The starting design is a 65-residue minibinder: DLYREIREALEELLRNGVITDEEFDRLINSPPNFRIIIREDDDDNVTIYVIARDSGRRYRYRRRQ

Its target comes from an IS110 family transposase of Allobaculum: MTIQIQKSVCAGLDVHKNNVYACVCCSVKDPKTNVDVLKLKSKKFRSNHTDLSEMCDWILEMTKKILKSQPHDPIDVYMESTGKYSTPVYNVCEEKKLIPHIVNPKHVRMITGQKTDQKDAAWIAELGINGLLRESYIPERRI

A model of the two together, with the target as the first chain:
């Protein structure tokens, strides 16, 4: 029987033409109370390759600062498909050894509910760390 | 030290009228039934959310510096 390792970190991205809003989300459990505390940090980056590379480095740096000595798996990074704008972001994440995932915007909307169109990076990261995006159908590119 | 952050978050919500005394007592006495979310933006503004797992209710407070 294999025990699934729970993720303690992921990131969410809100990808636009000229900017990417990034949020790193780390789960820290208090050993006394067993309460989960989610710590989210957000930052805005421009969409050029240099700034996207800095974004990935920032995700790695913030993860290290929040989790400190806690072990973690490679960082899953979730973003909705935004047509041609998400592909360069996906590629830079792979170059930086992050694990990018493109999620269906329709599925995110179904999870969020009918009355709100919450698409911000923090919400995406929150869904990802709760395993809600991992349980859903996610289109993948195969070689 | 994380325990202190948890208690301070709930106390801030109580002091600012976001939750009632009854809600505070329920949350503090049932730790596995809630989650705390601390969001920090680019300008170091902090927002605290407490989510009651049993009801799904979400309490929000923006911390002043």
């Amino acid at each position: 029987m294999t025990i699934q390792i729970q993720k303690s970190v992921c990131a969410g991205l809100d990808v636009h033409k000229n900017n990417v809003y990034a949020c790193v989300c780390c789960s820290v459990k208090d050993p006394k109370t067993n309460v989960d505390v989610l710590k989210l940090k957000s930052k805005k980056f421009r969409s050029n390759h240099t700034d996207l590379s800095e974004m990935c480095d920032w995700i790695l740096e913030m993860t290290k600062k929040i989790l400190k000595s806690q072990p973690h798996d490679p960082i899953d990074v979730y973003m909705e498909s935004t047509g041609k704008y998400s592909t360069p972001v996906y590629n830079v994440c792979e170059e930086k050894k992050l694990i990018p995932h493109i999620v269906n915007p329709k599925h995110v909307r179904m999870i969020t509910g009918q009355k709100t169109d919450q698409k911000d990076a923090a919400w995406i990261a929150e869904l990802g760390i709760n395993g809600l995006l991992r349980e859903s159908y996610i289109p993948e590119r195969r070689i | 030290d994380l325990y202190r952050e948890i208690r301070e978050a709930l106390e801030e919500l109580l002091r600012n009228g976001v939750i009632t005394d009854e809600e505070f007592d329920r949350l503090i006495n049932s730790p596995p039934n809630f989650r705390i979310i601390i969001r920090e933006d680019d300008d170091d503004n902090v927002t605290i959310y407490v989510i009651a797992r049993d009801s799904g209710r979400r309490y929000r407070y923006r911390r002043r510096q």

The structures and verdicts here all come from computation, not measurement. Residues belong to the binder unless marked as the target's.

The binder's first strand lies along a target strand, with Ile36, Ile38 and Glu40 making backbone hydrogen bonds to target Asp36, Leu38, Leu40 and Ser42. Salt bridges flank this pairing, while Leu2, Tyr3 and Ile6 rest against the target stretch from Val28 to Val37. This design is the current lead until a variant outranks it.

## Trial 1

The variant with p.Leu2Pro, p.Phe24Tyr, p.Ile36Leu and p.Arg39Leu is predicted to be less able to bind. Leu2 lay against target Val28 and Val37, Ile36 paired with the target strand, and Arg39 formed salt bridges with target Asp120 and Glu126. Phe24, in the second helix, had no stable contact. The variant cannot be placed reliably, and no single change can be blamed.

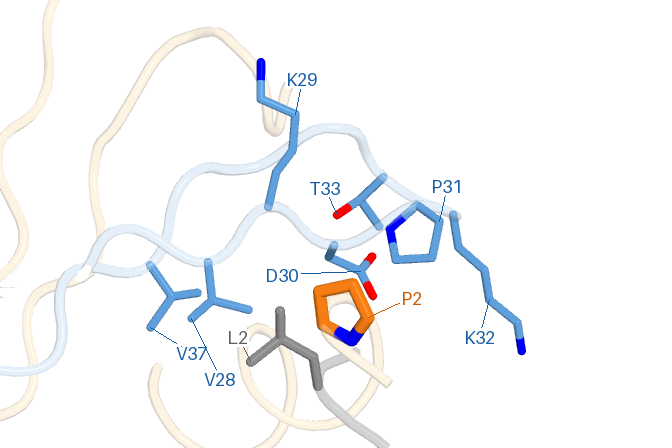
p.Leu2Pro overlaid on the earlier pose near target Val28, Asp30 and Val37, with the old side chain gray, the new one orange and target residues blue. Only one of the repeated predictions is pictured each time, with dashes for its possible hydrogen bonds; the discussion ignores those that don't recur across predictions.

## Trial 2

Following p.Leu2Pro, p.Ile19Leu, p.Phe34Ile and p.Arg53Lys, the target is expected to be bound better than by the current lead. Pro2 gives up leucine's packing and only grazes target Thr33. In the first strand, Ile34 brushes target Asp36, whereas phenylalanine leaned on target Val35. In the loops, Lys53 preserves the salt bridge to target Asp36, and position 19 stays out of contact. These mostly lighter contacts do not explain the gain. All four changes carry forward.

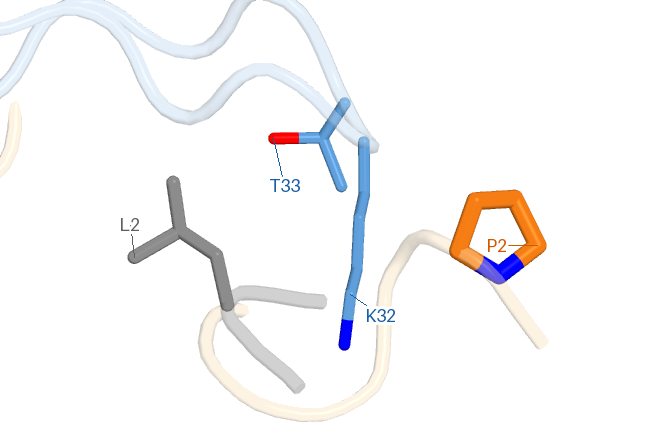
p.Leu2Pro near target Lys32 and Thr33, with the old binder overlaid on the new pose.

## Trial 3

With p.Pro2Glu, p.Ile38Thr and p.Arg39Met, binding is expected to fall sharply. Pro2 grazed target Thr33, Ile38 paired with target Leu38 and Leu40, and Arg39 met target Leu40, Ala122 and Asp120. No dependable pose emerges. Methionine removes a polar tip, threonine makes the strand less hydrophobic, and glutamate adds negative charge; any of these could contribute.

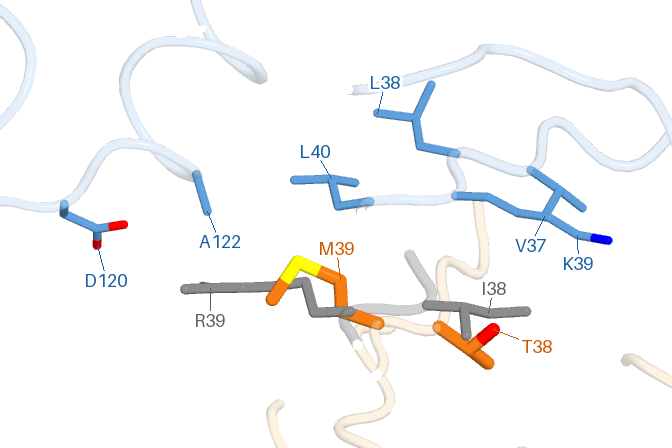
p.Ile38Thr and p.Arg39Met overlaid on the earlier pose near target Leu38, Leu40 and Asp120.

## Trial 4

For p.Ile37Leu, p.Glu40Lys and p.Arg58Tyr, the computed call is strongly unfavorable. Ile37 rested on target Leu38, Glu40 formed a salt bridge with target Lys41, and Arg58, in the third strand, did so with target Glu126. The variant's placement is uncertain, but removing these charge pairs, and putting lysine opposite lysine, plausibly hurts.

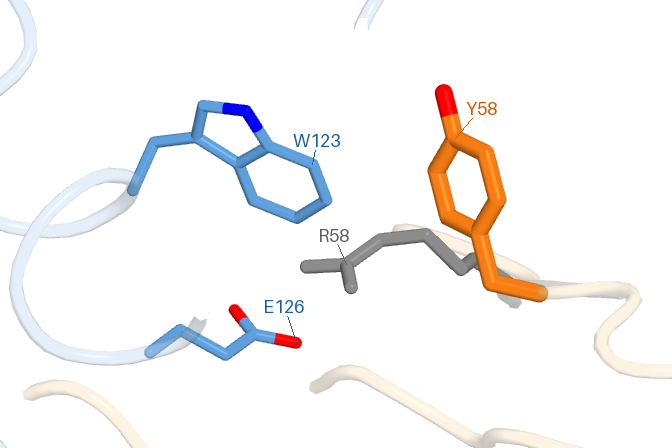
p.Arg58Tyr overlaid on the earlier pose near target Trp123 and Glu126.

## Trial 5

Carrying p.Arg39Leu alone, the design is predicted to be a much weaker binder. Arginine lay against target Leu40 and Ala122 while pairing its charge with target Asp120. Leucine offers only hydrocarbon, and the variant finds no convincing pose. This suggests that position 39 needs some polar character as well as packing.

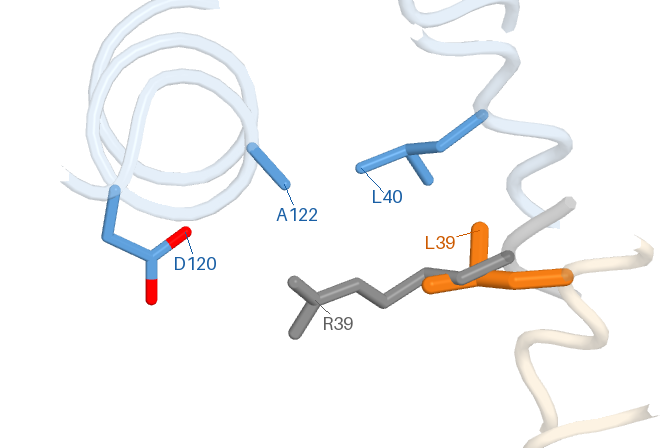
p.Arg39Leu overlaid on the earlier pose near target Leu40, Asp120 and Ala122.

## Trial 6

Together, p.Glu5Arg, p.Ile6Asn, p.Ile38Val and p.Lys53Arg are predicted to leave the binder far less able to bind. In the first helix, Glu5 had no lasting contact and Ile6 touched target Val35. Ile38 paired with the target strand, and Lys53 with target Asp36. Polar asparagine may suit a valine neighbor poorly, but without a trustworthy pose the cause stays open.

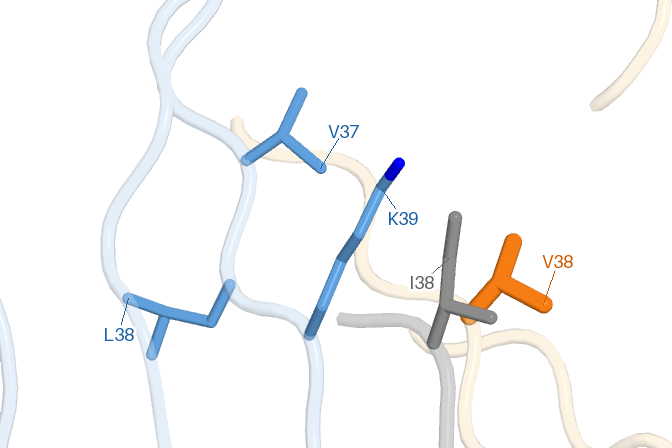
p.Ile38Val overlaid on the earlier pose near target Val37, Leu38 and Lys39.

## Trial 7

Following p.Ile34Arg, the target is expected to be bound far worse. Position 34 merely trades a faint touch on target Asp36 for one on target Val35. Elsewhere, Arg35 loses its packing and salt bridge with target Asp36, and Ile6 leaves target Val35. The damage therefore seems indirect, and new packing by Tyr3, Pro31 and Pro32 on the target loop does not offset it.

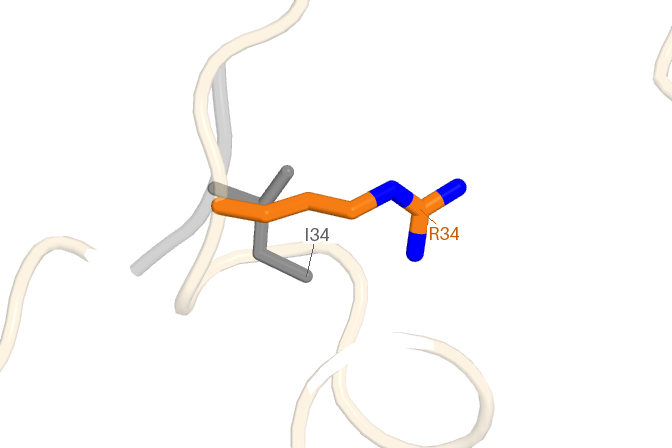
p.Ile34Arg, with no target residue near enough to draw.

## Trial 8

Once p.Ile38Val, p.Glu40Pro, p.Asp41Thr and p.Lys53Ser are made, binding is expected to decrease. The binder sits differently: Val38 bonds to the backbone of target Arg109, and Pro40 rests on target His107. Thr41 loses a slight contact with target Ser42, and Ser53 only brushes target Asp36. Proline lacks a backbone amide hydrogen, so it may disrupt the original strand pairing, though it is not tested alone.

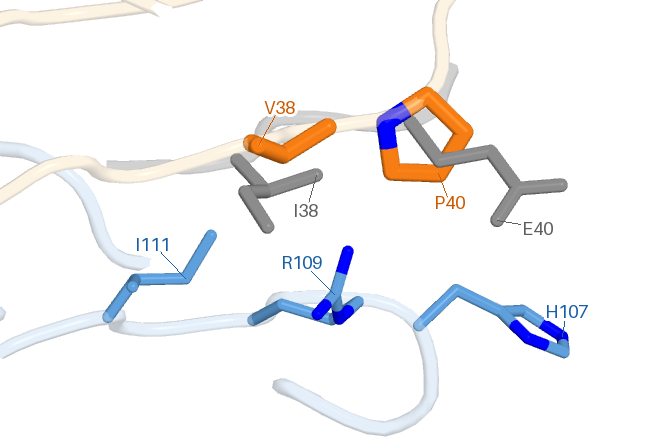
p.Ile38Val and p.Glu40Pro near target His107 and Arg109, with the old binder overlaid on the new pose.

## Trial 9

The predicted effect of p.Pro2Asp, p.Tyr3Glu, p.Ile6Ala and p.Ile36Leu is strongly unfavorable. Pro2 and Tyr3 met target Thr33, Ile6 lay on target Val35, and Ile36 paired with target Asp36 and Leu38. No reliable arrangement is found. Acidic or smaller side chains near the binder's amino terminus may remove the surface that the target loop rests against.

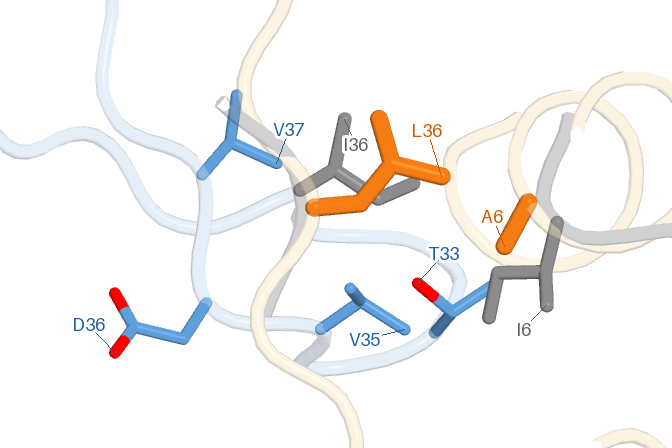
p.Ile36Leu and p.Ile6Ala overlaid on the earlier pose near target Thr33, Val35 and Val37.

## Trial 10

Carrying p.Glu5Gln, p.Arg35Glu, p.Glu40Arg and p.Asp42Thr, the design is modelled as a much weaker binder. Arg35 engaged target Asp36, Leu38 and Asn130, Glu40 paired with target Lys41, and loop residue Asp42 touched target Lys43; Glu5 had no regular partner. The new pose is unresolved, but in the old one both charge reversals would likely turn attraction into repulsion.

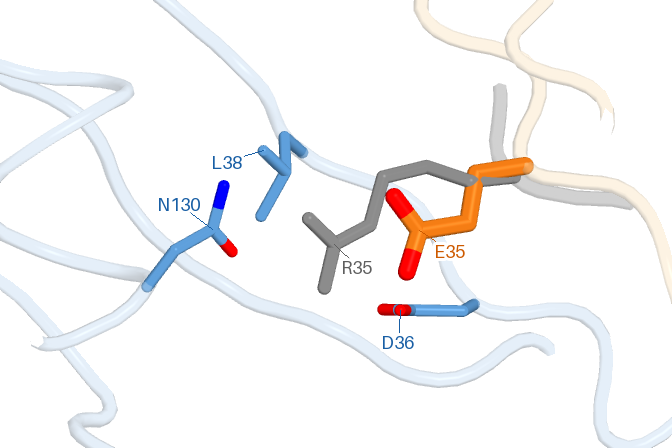
p.Arg35Glu overlaid on the earlier pose near target Asp36, Leu38 and Asn130.

## Trial 11

The p.Ile36Leu variant is predicted to be far better able to bind. Leu36 keeps the backbone bond to target Leu38, drops that to target Asp36, and gains packing on target Val37. Pro2 now reaches target Lys29 and Asp36, and Tyr3 hydrogen-bonds to target Thr33, although some contacts lapse, including the Lys53 salt bridge. Leucine branches farther from the backbone than isoleucine, which may fit better here. The change carries forward; trials 1 and 9 show how companion changes can mask a useful one.

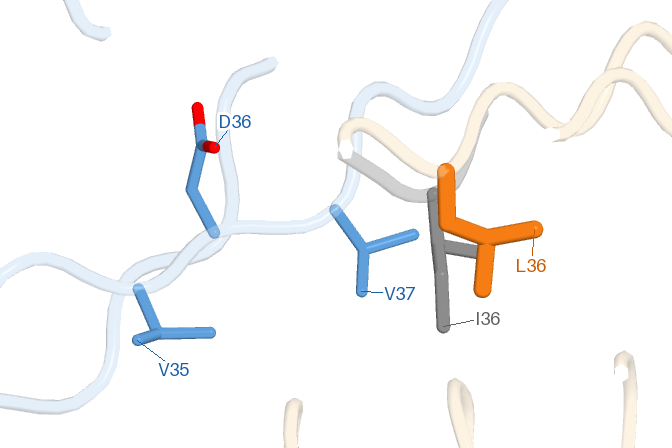
p.Ile36Leu beside target Val35, Asp36 and Val37.

## Trial 12

After p.Tyr3Glu, p.Pro31Leu and p.Ile48Leu, the target is expected to be held far less well. Tyr3 lay across target Asp30, Thr33 and Val35, and loop residue Pro31 skimmed target Val35; neither replacement holds a contact. Position 48, in the second strand, remains uninvolved. The binder shifts, and Pro2 loses packing too. Losing the aromatic ring is a plausible, though not isolated, cause.

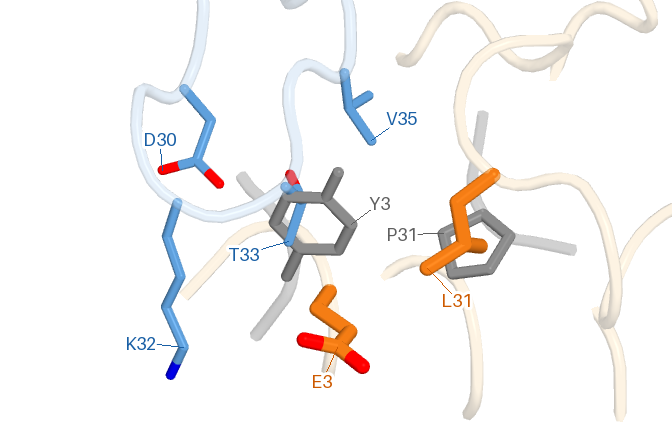
p.Tyr3Glu and p.Pro31Leu near target Asp30, Thr33 and Val35.

## Trial 13

With p.Arg39Leu, now alongside Leu36, binding is expected to drop steeply. The binder adopts another pose, with Leu39 on target Val108. In the current lead, Arg39 rests on target Leu40 without a salt bridge, so a lost charge pair cannot be the whole explanation. As in trial 5, a purely hydrophobic side chain seems ill suited here.

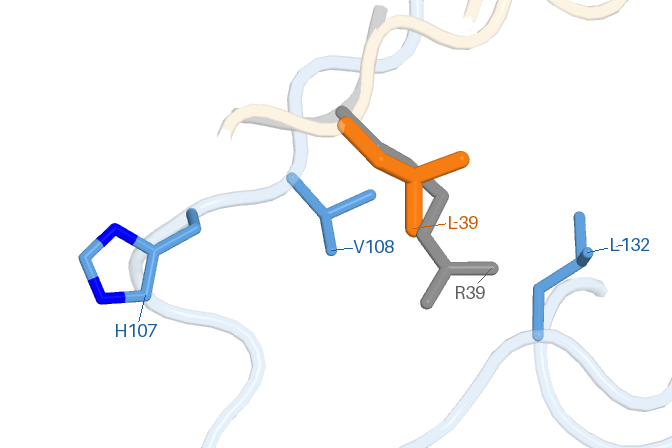
p.Arg39Leu near target His107, Val108 and Leu132, with the old binder overlaid on the new pose.

## Trial 14

For p.Tyr3Glu, p.Arg35Ala, p.Leu36Ile and p.Glu40Leu, the computed verdict is strongly unfavorable. These changes remove the ring lying on the target loop, eliminate the charges that positions 35 and 40 offered target Asp36 and Lys41, and undo the leucine against target Val37. The variant has no well-defined placement, and the losses may add up.

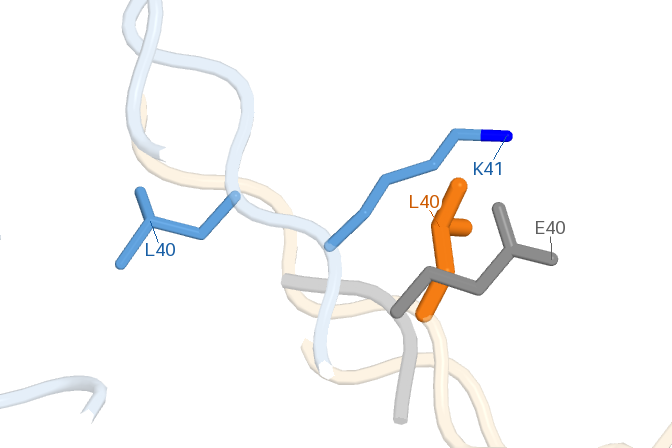
p.Glu40Leu overlaid on the earlier pose near target Leu40 and Lys41.

## Trial 15

Carrying p.Pro2Asp, the binder is predicted to be much weaker than the current lead. Proline nestled against target Lys29, Asp30, Val35 and Asp36, whereas aspartate puts a like charge near target Asp30. Repulsion probably unsettles this end of the binder, since Tyr3 also loses packing and its hydrogen bond to target Thr33. New contacts from Ile6, Ile34 and Arg35 do not compensate.

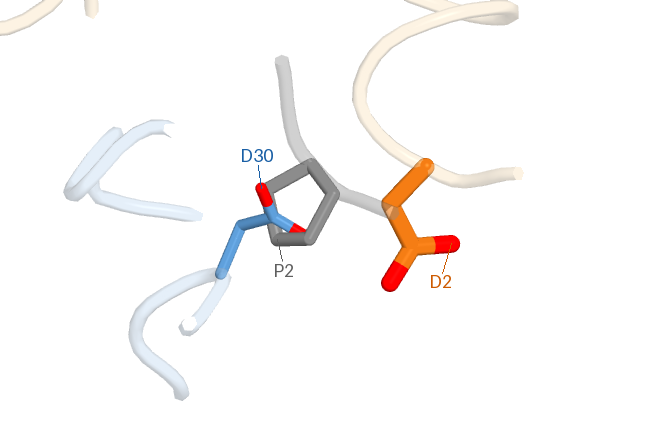
p.Pro2Asp near target Asp30, with the old binder overlaid on the new pose.

## Trial 16

The variant with p.Glu5Gln, p.Arg39His and p.Asn45Ile is predicted to be better able to bind. His39 stays against target Leu40 and adds packing and a hydrogen bond with target Ser42. Gln5 trades a salt bridge with target Lys39 for a light touch on target Val37, while position 45, in the second strand, stays out of contact. Ile37 gains target Leu40 and Leu36 regains its backbone bond to target Asp36, though Pro2 loses packing. Histidine's polar ring may suit this site, but the credit belongs to the set, and all three changes are kept.

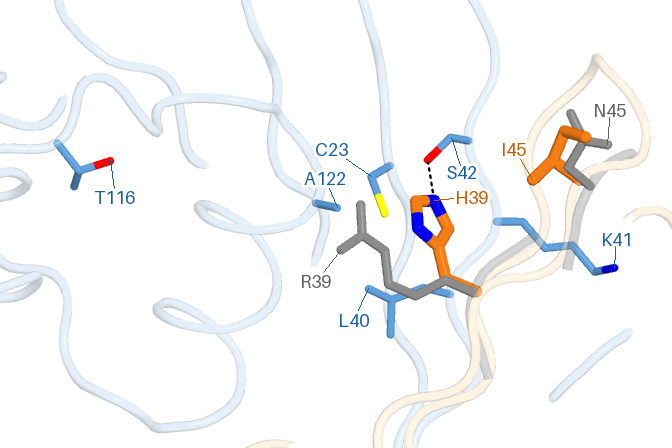
p.Arg39His and p.Asn45Ile, with target residues including Leu40, Ser42 and Ala122.

## The resulting design

The best design comes from trial 16 and is predicted to bind far better than the start: DPYRQIREALEELLRNGVLTDEEFDRLINSPPNIRLIIHEDDDDIVTIYVIAKDSGRRYRYRRRQ

It carries p.Leu2Pro, p.Glu5Gln, p.Ile19Leu, p.Phe34Ile, p.Ile36Leu, p.Arg39His, p.Asn45Ile and p.Arg53Lys, and its interface is modelled with confidence.

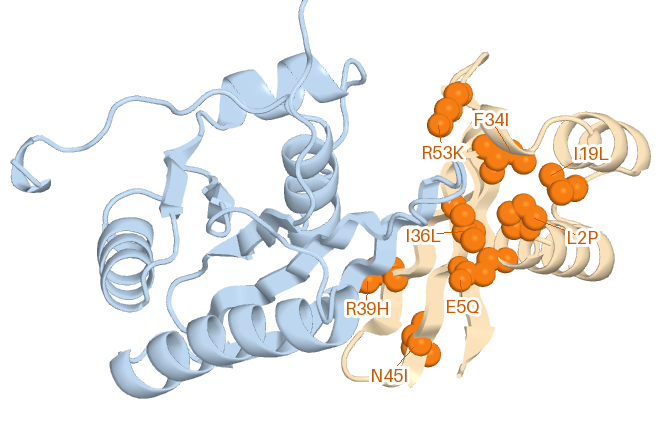
The final complex, with the target pale blue, the binder pale orange and side chains that differ from the start as orange spheres.

## What this target wants

The predictions favor a binder strand whose backbone at positions 36, 38, 40 and 42 pairs with the target from Asp36 to Ser42. Leucine at 36, against target Val37, is the clearest single gain. Isoleucine stays at 37 and 38, though alternatives appear only in combinations. Position 39 does best with a side chain that both packs and offers polar groups, such as histidine or arginine.

Around the strand, the favored design matches charges: Arg35 and Lys53 face target Asp36, Glu40 faces target Lys41, and Arg58 faces target Glu126. Pro2 and Tyr3 supply uncharged packing for the target loop.

The predictions argue most directly against aspartate at 2, arginine at 34 and leucine at 39. Combined changes also caution against glutamate at 3, reversed charges at 35 or 40, and proline within the pairing strand.